This site posed the problem of covering an exposed patch of leucines and tyrosines while also satisfying the aspartates along its edge, which are costly to bury without a polar partner. The target was an RNA polymerase sigma factor 70 region 1.1 domain-containing protein from Chloroflexota, and the binder was a 125-residue nanobody.

Target sequence: MSEQPSAPHELASPLARLFHIARQQGYLTYDDILAVMPEPDQDLDQLDRLYAALLAAGIPYGDASAFDEGAK

Starting nanobody: QVQLQESGGGTVQPGGSLKLSCSAAPEIVSRIRVMGWFRQAPGQEREFVAGIFILGGRTYYADSVKGRFTISRDNAMNAVYLQMNSVKAEDTAVYYCAALPPGRRNIKSDEYDYWGQGTQVTVSS

A model of the two together, with the target as the first chain:
């Protein structure tokens, strides 16, 4: 057996990986989401769960330009 | 306060082009999954024209405008655009920008939560 372990984000669900990023930086950009979920319209239930979790945690999300000069 | 603001309406000749714009107020941006355009001609029901997923950019069109109209977005400006090419008399209508929040599934229905005031497009020979 010669399987190398995957990177940690490949072992976690997309939502868990995105929430980890959001906790680290205090916000989530659309590019962050697309890097983990490149076709978000293909699983609207997953996307809706992400938005609900971000809202519940008080974590803002949006275009990267909204966060370059400070968070709202 | 106006939450969605359309602009760009006017008079255009058949076969001509016109570009509509719509901007979303910052306070509703986190409640938008899809932005779309609807239109209503006098005496007609409001109909879906085009929509775009803000995240990922997938687009949808009514059959009547496919190949002639293009919807696009600029997420930095919280805006969407409707490029109208090869316009026809039947395109004459008030065009409304609308935004669909997370949790809604039917992109072509009138279940959008946010609506602009409308901008008139008139195709006249």
């Amino acid at each position: 057996m010669s399987e190398q372990p995957s990177a940690p984000h490949e072992l976690a669900s997309p939502l868990a990986r995105l929430f980890h990023i959001a906790r680290q930086q205090g916000y989530l950009t659309y590019d962050d989401i697309l890097a983990v979920m490149p076709e978000p319209d293909q699983d609207l239930d997953q996307l809706d769960r992400l938005y609900a979790a971000l809202l519940a945690a008080g974590i803002p999300y949006g275009d990267a330009s909204a966060f370059d000069e400070g968070a709202k | 306060q106006v939450q969605l603001q359309e602009s760009g309406g006017g008079t255009v000749q058949p076969g001509g082009s016109l570009k509509l714009s719509c901007s979303a107020a910052p306070e509703i941006v986190s409640r938008i999954r899809v932005m779309g355009w609807f239109r209503q001609a006098p005496g007609q029901e409001r109909e879906f024209v085009a929509g775009i997923f803000i995240l990922g950019g997938r687009t949808y069109y009514a059959d009547s405008v496919k190949g002639r109209f293009t919807i696009s977005r600029d997420n930095a400006m919280n805006a969407v655009y409707l490029q109208m090419n090869s316009v026809k008399a039947e395109d004459t209508a008030v065009y409304y920008c609308a935004a669909l929040p997370p949790g809604r599934r039917n992109i072509k229905s009138d279940e959008y939560d946010y609506w602009g005031q409308g901008t008139q497009v008139t195709v006249s020979s």

Nothing was measured at the bench: the structures were predicted, and each effect was judged from the computed interface. Residues are numbered sequentially along each chain, not by an antibody scheme.

In the starting model, CDR2 placed L55 among target Y30, I33, L34, P40 and L47. Binder R33, R58 and R105 formed salt bridges with the target's aspartates, while binder S30 and P102 lay against target Y61 and Y51, respectively. Each variant was built on the current lead, the best design up to that point, and compared with it.

## Variant 1: tryptophan and proline in CDR2

F53W+R58P was predicted to be deleterious. Binder F53 had rested on target D41 and L44, and binder R58 had paired with that same aspartate. Proline removes both the charge and a backbone NH, and tryptophan needs more room, but the variant could not be placed reliably enough to tell which mattered.

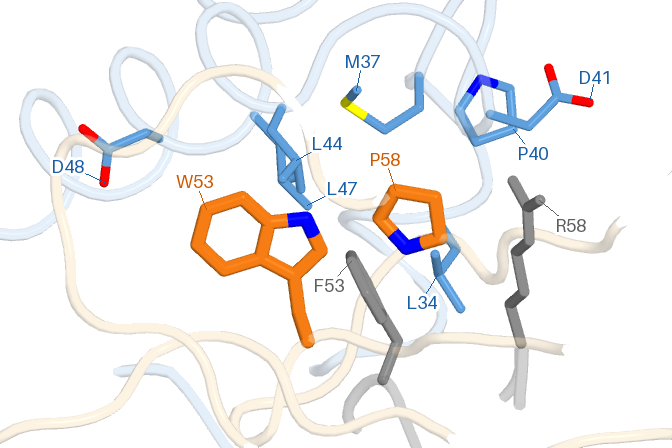
F53W+R58P near target D41 and L44, with old side chains in gray, new ones in orange and target residues in blue. The close-ups each come from a single predicted structure, whose polar contacts are dashed; the discussion ignores those that don't recur across predictions.

## Variant 2: redistributing bulk in CDR1

V29F+S30G was neutral in the calculation and was not kept. Binder F29 reached target G62, whereas the valine had only grazed target Y30. Binder G30 lost the serine's packing against target Y61 but kept the backbone hydrogen bond, which needs no side chain. Binder R58 also exchanged its salt bridge to target D41 for a backbone hydrogen bond.

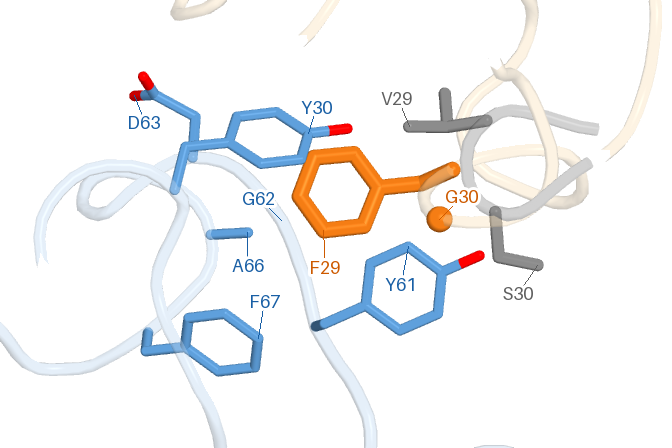
V29F+S30G beside target Y30, Y61 and G62.

## Variant 3: methionine at 58

With R58M alone, the modelled interface deteriorated. Methionine is long and flexible like arginine but cannot form a salt bridge with target D41. No dependable pose emerged, so the lost polar interaction was only a likely explanation.

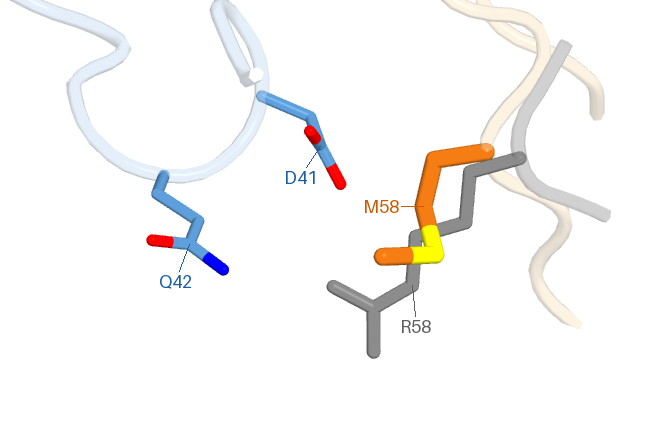
R58M next to target D41 and Q42.

## Variant 4: two nonpolar contacts

The calculation strongly disfavored L55R+P102V and found no convincing arrangement for the pair. Arginine introduced a charge where binder L55 had occupied the hydrophobic pocket around target I33, L34 and L47. That was a plausible cause, although replacing the CDR3 proline that lay on target Y51 may have contributed.

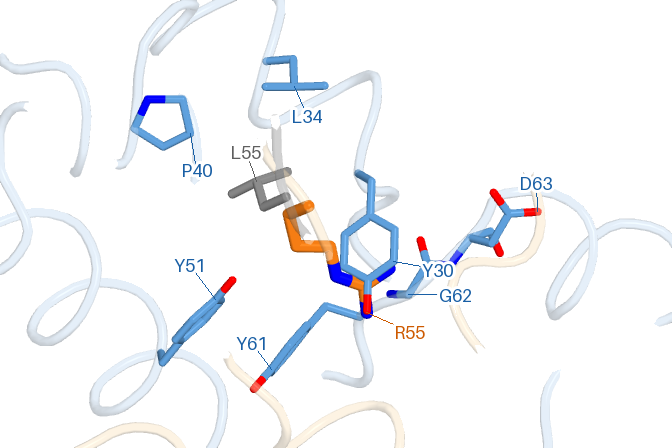
L55R overlaid on the earlier design's pose, near target Y30, L34 and P40.

## Variant 5: two asparagines

S30N+F53N improved the modelled interface and became the current lead. In CDR1, N30 preserved the serine's packing and backbone hydrogen bond with target Y61. In CDR2, N53 gave up target L44 but gained a hydrogen bond to target D41, a natural partner for an amide.

Elsewhere, binder R58 traded its salt bridge for a backbone hydrogen bond to target D41, binder I54 left target Y30, and framework N75 left target D63. The new amide bond may have helped, but neither mutation was tested alone here.

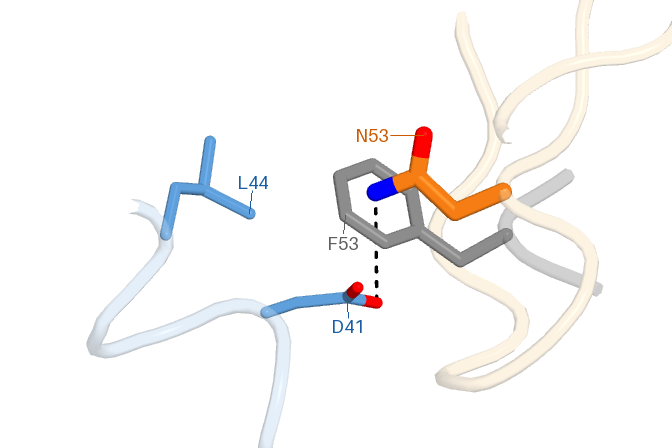
F53N beside target D41 and L44.

## Variant 6: changes across CDR1 and CDR2

N30S+V34A+N53L+R58G was predicted to be strongly deleterious. Binder V34 had made no steady target contact, whereas N30 had met target Y61, and binder N53 and R58 had both engaged target D41. Leucine and glycine offer that carboxylate no side-chain donor, which may have mattered, but the pose was too uncertain to say.

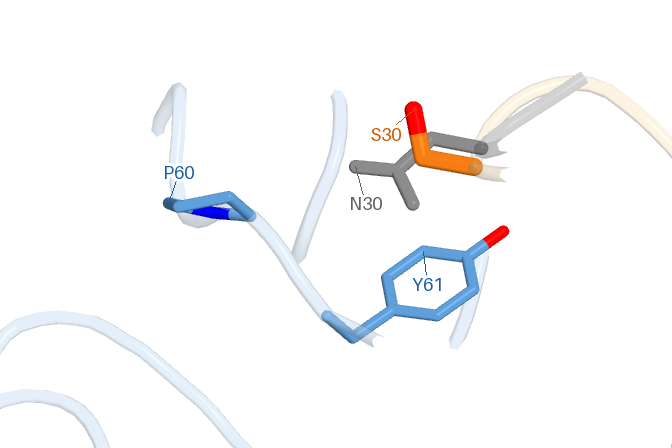
N30S superposed on the earlier design's pose, beside target P60 and Y61.

## Variant 7: two carboxylates

The modelled interface deteriorated sharply with N30D+G56E, leaving no trustworthy pose. Binder G56 had sat at the edge of target P40 and D41, where glutamate would add bulk and like charge. Aspartate in place of binder N30, beside target Y61, brought another negative charge toward an already acidic protein.

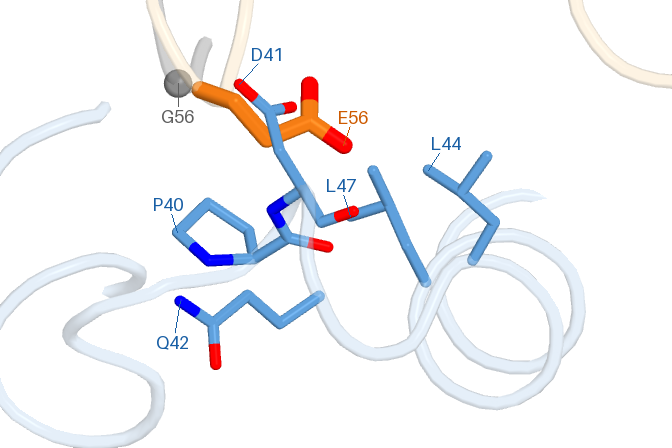
G56E laid onto the earlier design's pose, near target P40, D41 and Q42.

## Variant 8: threonine in CDR2, methionine in CDR3

G56T+R105M was heavily disfavored. Binder R105 had lain on target L44 and formed salt bridges with target D45 and D48, and methionine could at best replace the packing. Threonine also put a branched side chain at the glycine near target P40. With the placement unresolved, either could have been responsible.

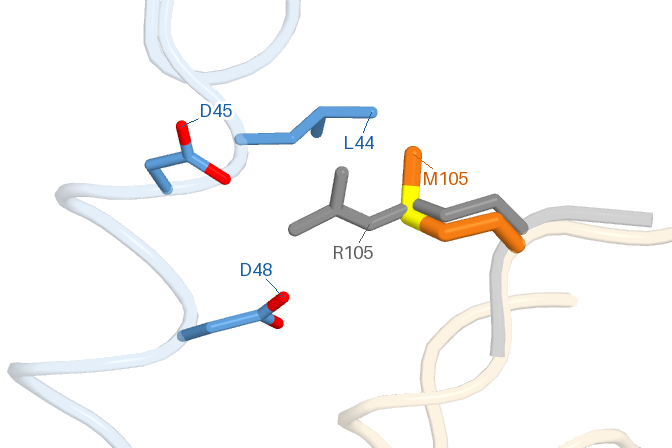
R105M overlaid on the earlier design's pose, with target L44, D45 and D48.

## Variant 9: lysine at 33

R33K was predicted to be strongly deleterious. In the current lead, this CDR1 arginine only brushed target L44 and D48, while the lysine formed a salt bridge with D48 and leaned on target Y51. Binder L55 lost contact with target L47, but the contacts did not really explain so large a decline.

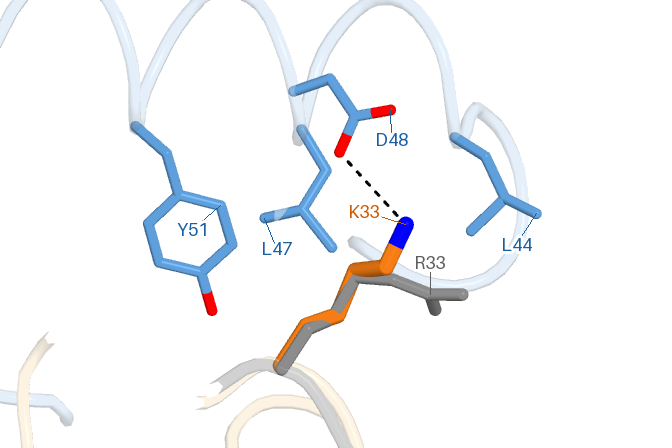
R33K among target L44, L47, D48 and Y51.

## Variant 10: changes across CDR2 and CDR3

L55Y+G57D+R58S+R105D made the modelled interface much worse, and no reliable pose was found. Two binder arginines disappeared, and aspartates arrived at positions that had faced target D41, D45 and D48. Repulsion was a reasonable suspect, as was the fit of tyrosine in the pocket that had held binder L55.

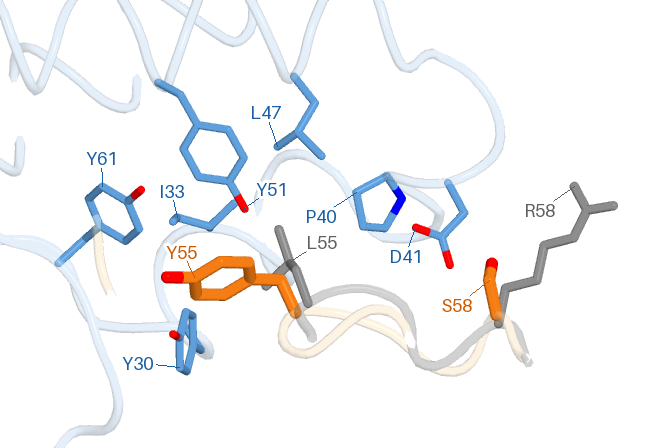
L55Y+R58S on the earlier design's pose, near target Y30, I33, P40 and D41.

## Variant 11: larger side chains at 30 and 56

The calculation strongly disfavored N30W+G56V. The mutations put an indole where the binder's small amide had met target Y61, and a branched side chain where its glycine had skirted target P40 and D41. Crowding was possible at either spot, though the complex was too poorly defined to show it.

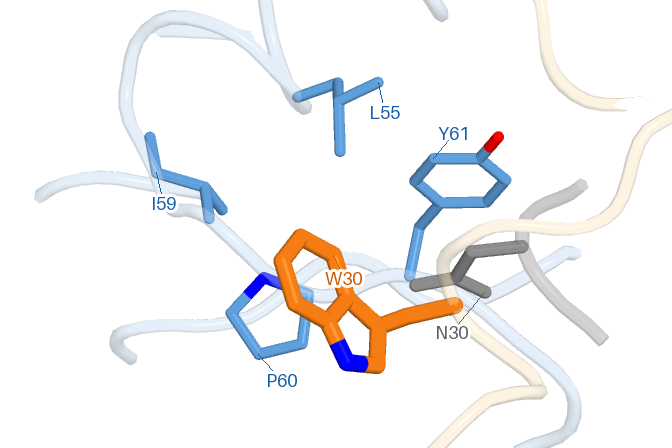
N30W near target L55, P60 and Y61.

## Variant 12: two reversions with isoleucine and glycine

N30S+R31I+N53F+R58G was predicted to be deleterious. Binder S30 kept its contacts with target Y61, which binder I31 only just reached. Binder F53 regained target L44 at the cost of the hydrogen bond to D41, and binder I54 returned to target Y30. Because binder G58 had almost no contact with target D41, the recovered packing may not have compensated for leaving that aspartate less well satisfied.

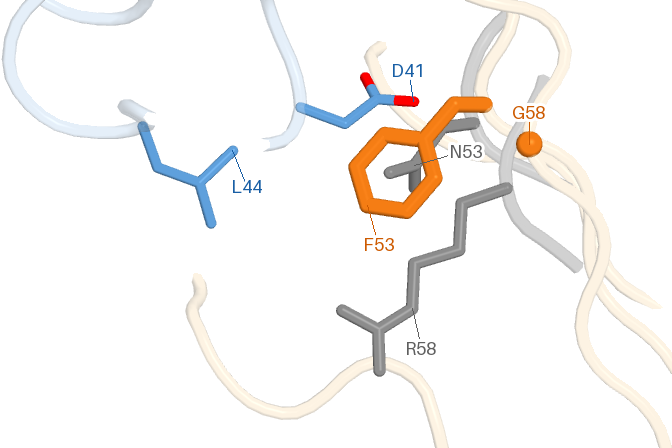
N53F+R58G beside target D41 and L44.

## Variant 13: small additions to two glycines

With G56S+G103A, the modelled interface deteriorated severely and the pose became uncertain. Binder G103 in CDR3 had hydrogen-bonded through its backbone to target D48, and binder G56 had lain close to target P40. Glycine permits close approaches and backbone angles that other residues resist, so either loop may have depended on it.

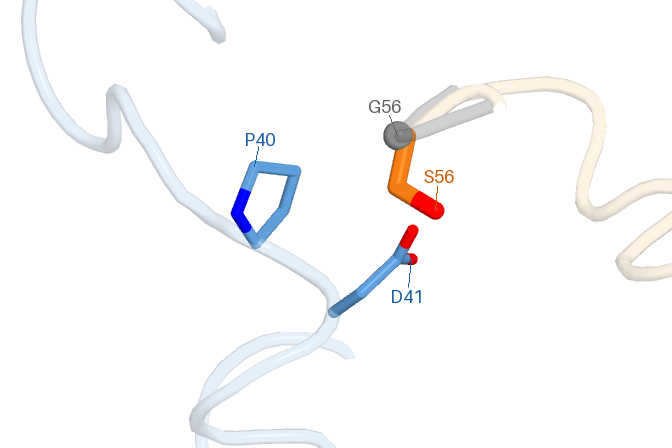
G56S superposed on the earlier design's pose, by target P40 and D41.

## Variant 14: valine at 30

N30V was disfavored by the calculation. Valine retained both the backbone hydrogen bond and the packing with target Y61, so the contacts offered no explanation. A branched, nonpolar residue may simply have suited this part of CDR1 less well.

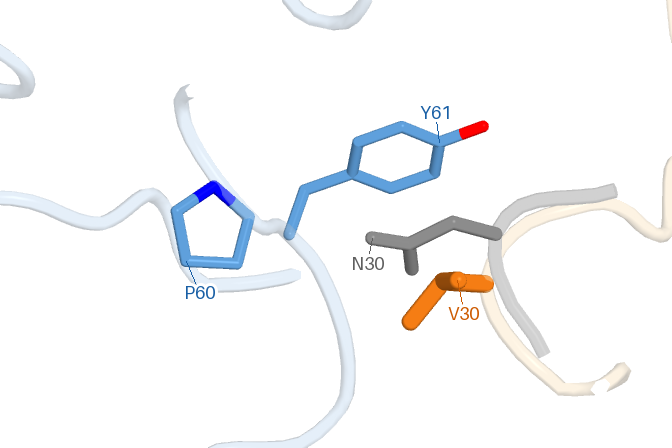
N30V next to target P60 and Y61.

## Variant 15: tyrosine in CDR2, glutamine in CDR3

G56Y+P102Q was predicted to be highly deleterious, with no credible pose. Tyrosine demanded space near target P40 and D41, while glutamine replaced the rigid ring on target Y51 with a flexible polar chain. Every replacement of binder G56 had fared badly, but always alongside another mutation.

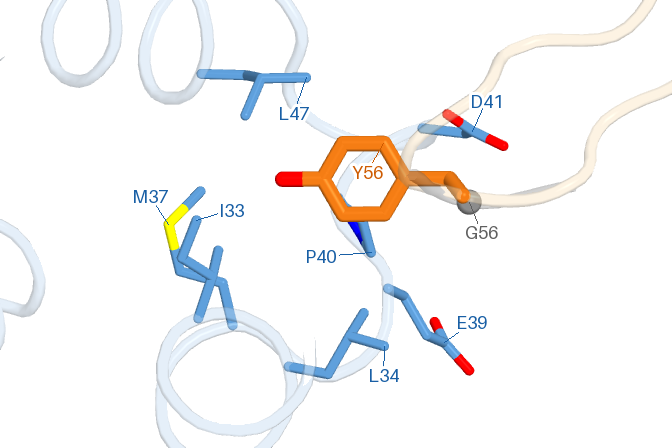
G56Y laid onto the earlier design's pose, near target L34, P40 and D41.

## Variant 16: proline at 29

V29P was favored by the calculation and joined S30N+F53N in the current lead. The residue itself merely shifted from a glancing contact with target Y30 to one with target Y61. However, binder I54 regained target Y30, and framework N75 regained target D63. The benefit therefore looked indirect, perhaps arising from proline restricting CDR1 and adjusting how the nanobody sat.

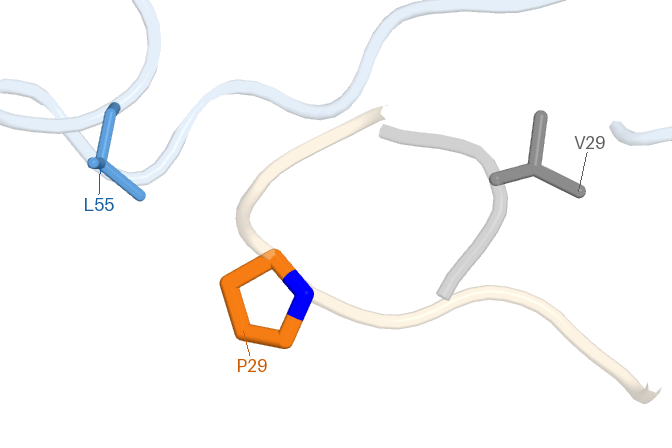
V29P with target L55, the old binder laid onto the new pose.

## Variant 17: changes in all three loops

R31I+R33K+N53F+P102Y improved the modelled interface, and all four mutations were carried forward. Binder I31 lay against target L55, whereas the arginine had only skimmed target Y61. Binder Y102 extended the proline's contact with target Y51 along the helix to A52 and L55. Binder K33 kept the salt bridge that R33 now made with target D48 and laid its aliphatic stem on target L47 and Y51. Binder F53 exchanged the hydrogen bond to target D41 for added packing on target L44 and L47.

New hydrogen bonds linked the backbone of binder I32 to target Y51, and binder R58 to the backbone of target D41, while framework N75 lost target Y30. Broader coverage of the hydrophobic face probably helped, though no single mutation could be credited. R33K alone had been strongly disfavored, which suggested that its effect depended on its neighbors.

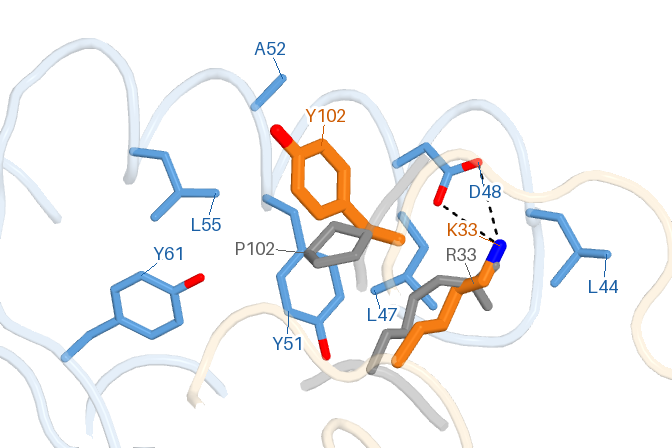
R33K+P102Y against target L47, D48, Y51, A52 and L55.

## Variant 18: contact residues in CDR1 and CDR2

N30R+I32P+L55I+R58H was strongly disfavored and could not be positioned with confidence. Proline removed the NH from binder I32, whose backbone had bonded to target Y51, and isoleucine changed the shape of the residue in the pocket. The other two mutations replaced side chains bonded to the target backbone at Y61 and D41. Any of these could have been costly.

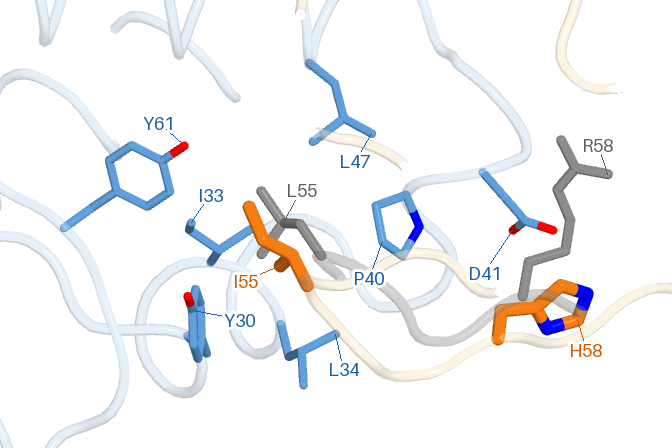
L55I+R58H near target Y30, I33, L34, P40 and D41.

## Variant 19: serine at 30

On its own, N30S was predicted to be strongly deleterious, and the pose lost definition. In the current lead, binder N30 bonded to the backbone of target Y61 in addition to its earlier contacts, and serine may have been too short to do so. Serine had supported a defined pose in earlier designs, so this sensitivity appeared to depend on the surrounding interface.

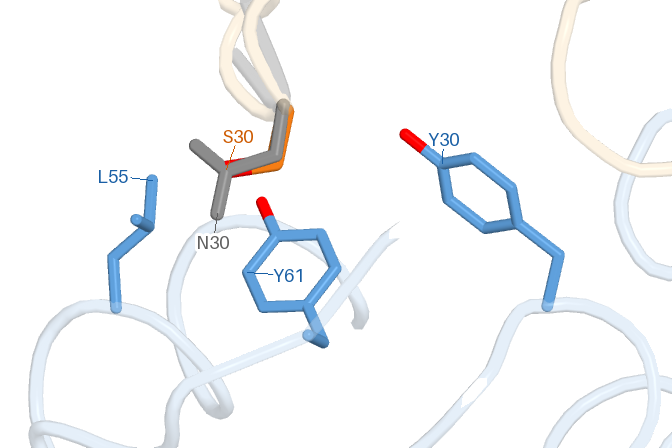
N30S overlaid on the earlier design's pose, with target Y30, L55 and Y61.

## What the predictions favored

The best design was variant 17, carrying V29P+S30N+R31I+R33K+P102Y relative to the start, with position 53 back to phenylalanine. Its interface was confidently predicted and far better in the calculation than the starting one.

Final nanobody: QVQLQESGGGTVQPGGSLKLSCSAAPEIPNIIKVMGWFRQAPGQEREFVAGIFILGGRTYYADSVKGRFTISRDNAMNAVYLQMNSVKAEDTAVYYCAALPYGRRNIKSDEYDYWGQGTQVTVSS

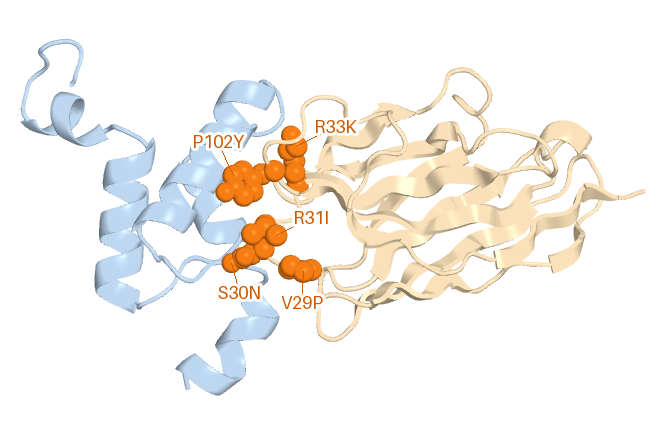
The final complex, with the target in pale blue, the binder in pale orange and side chains that differ from the start as orange spheres.

The predictions favored broad nonpolar coverage of the target's helices. Binder L55 filled the pocket formed by target Y30, I33, L34, P40 and L47, flanked by the binder's aromatic F53 and aliphatic I54. Binder I31 and Y102 together covered target Y51, A52 and L55, and binder I107 met target L44.

Around that core, the calculation favored polar partners: an asparagine at binder position 30 for the backbone of target Y61, an arginine at 58 for target D41, and a basic residue at 33 for target D48, with lysine favored only alongside other changes. The backbones of binder I32, G57 and G103 bonded to target Y51, D41 and D48, respectively, and proline at binder position 29 seemed to help indirectly.

The predictions argued against adding acidic residues, replacing binder L55 or R58, and putting side chains on binder G56 or G103. Of these, only the loss of R58 was tested alone, so the rest remained inferences from combined mutations.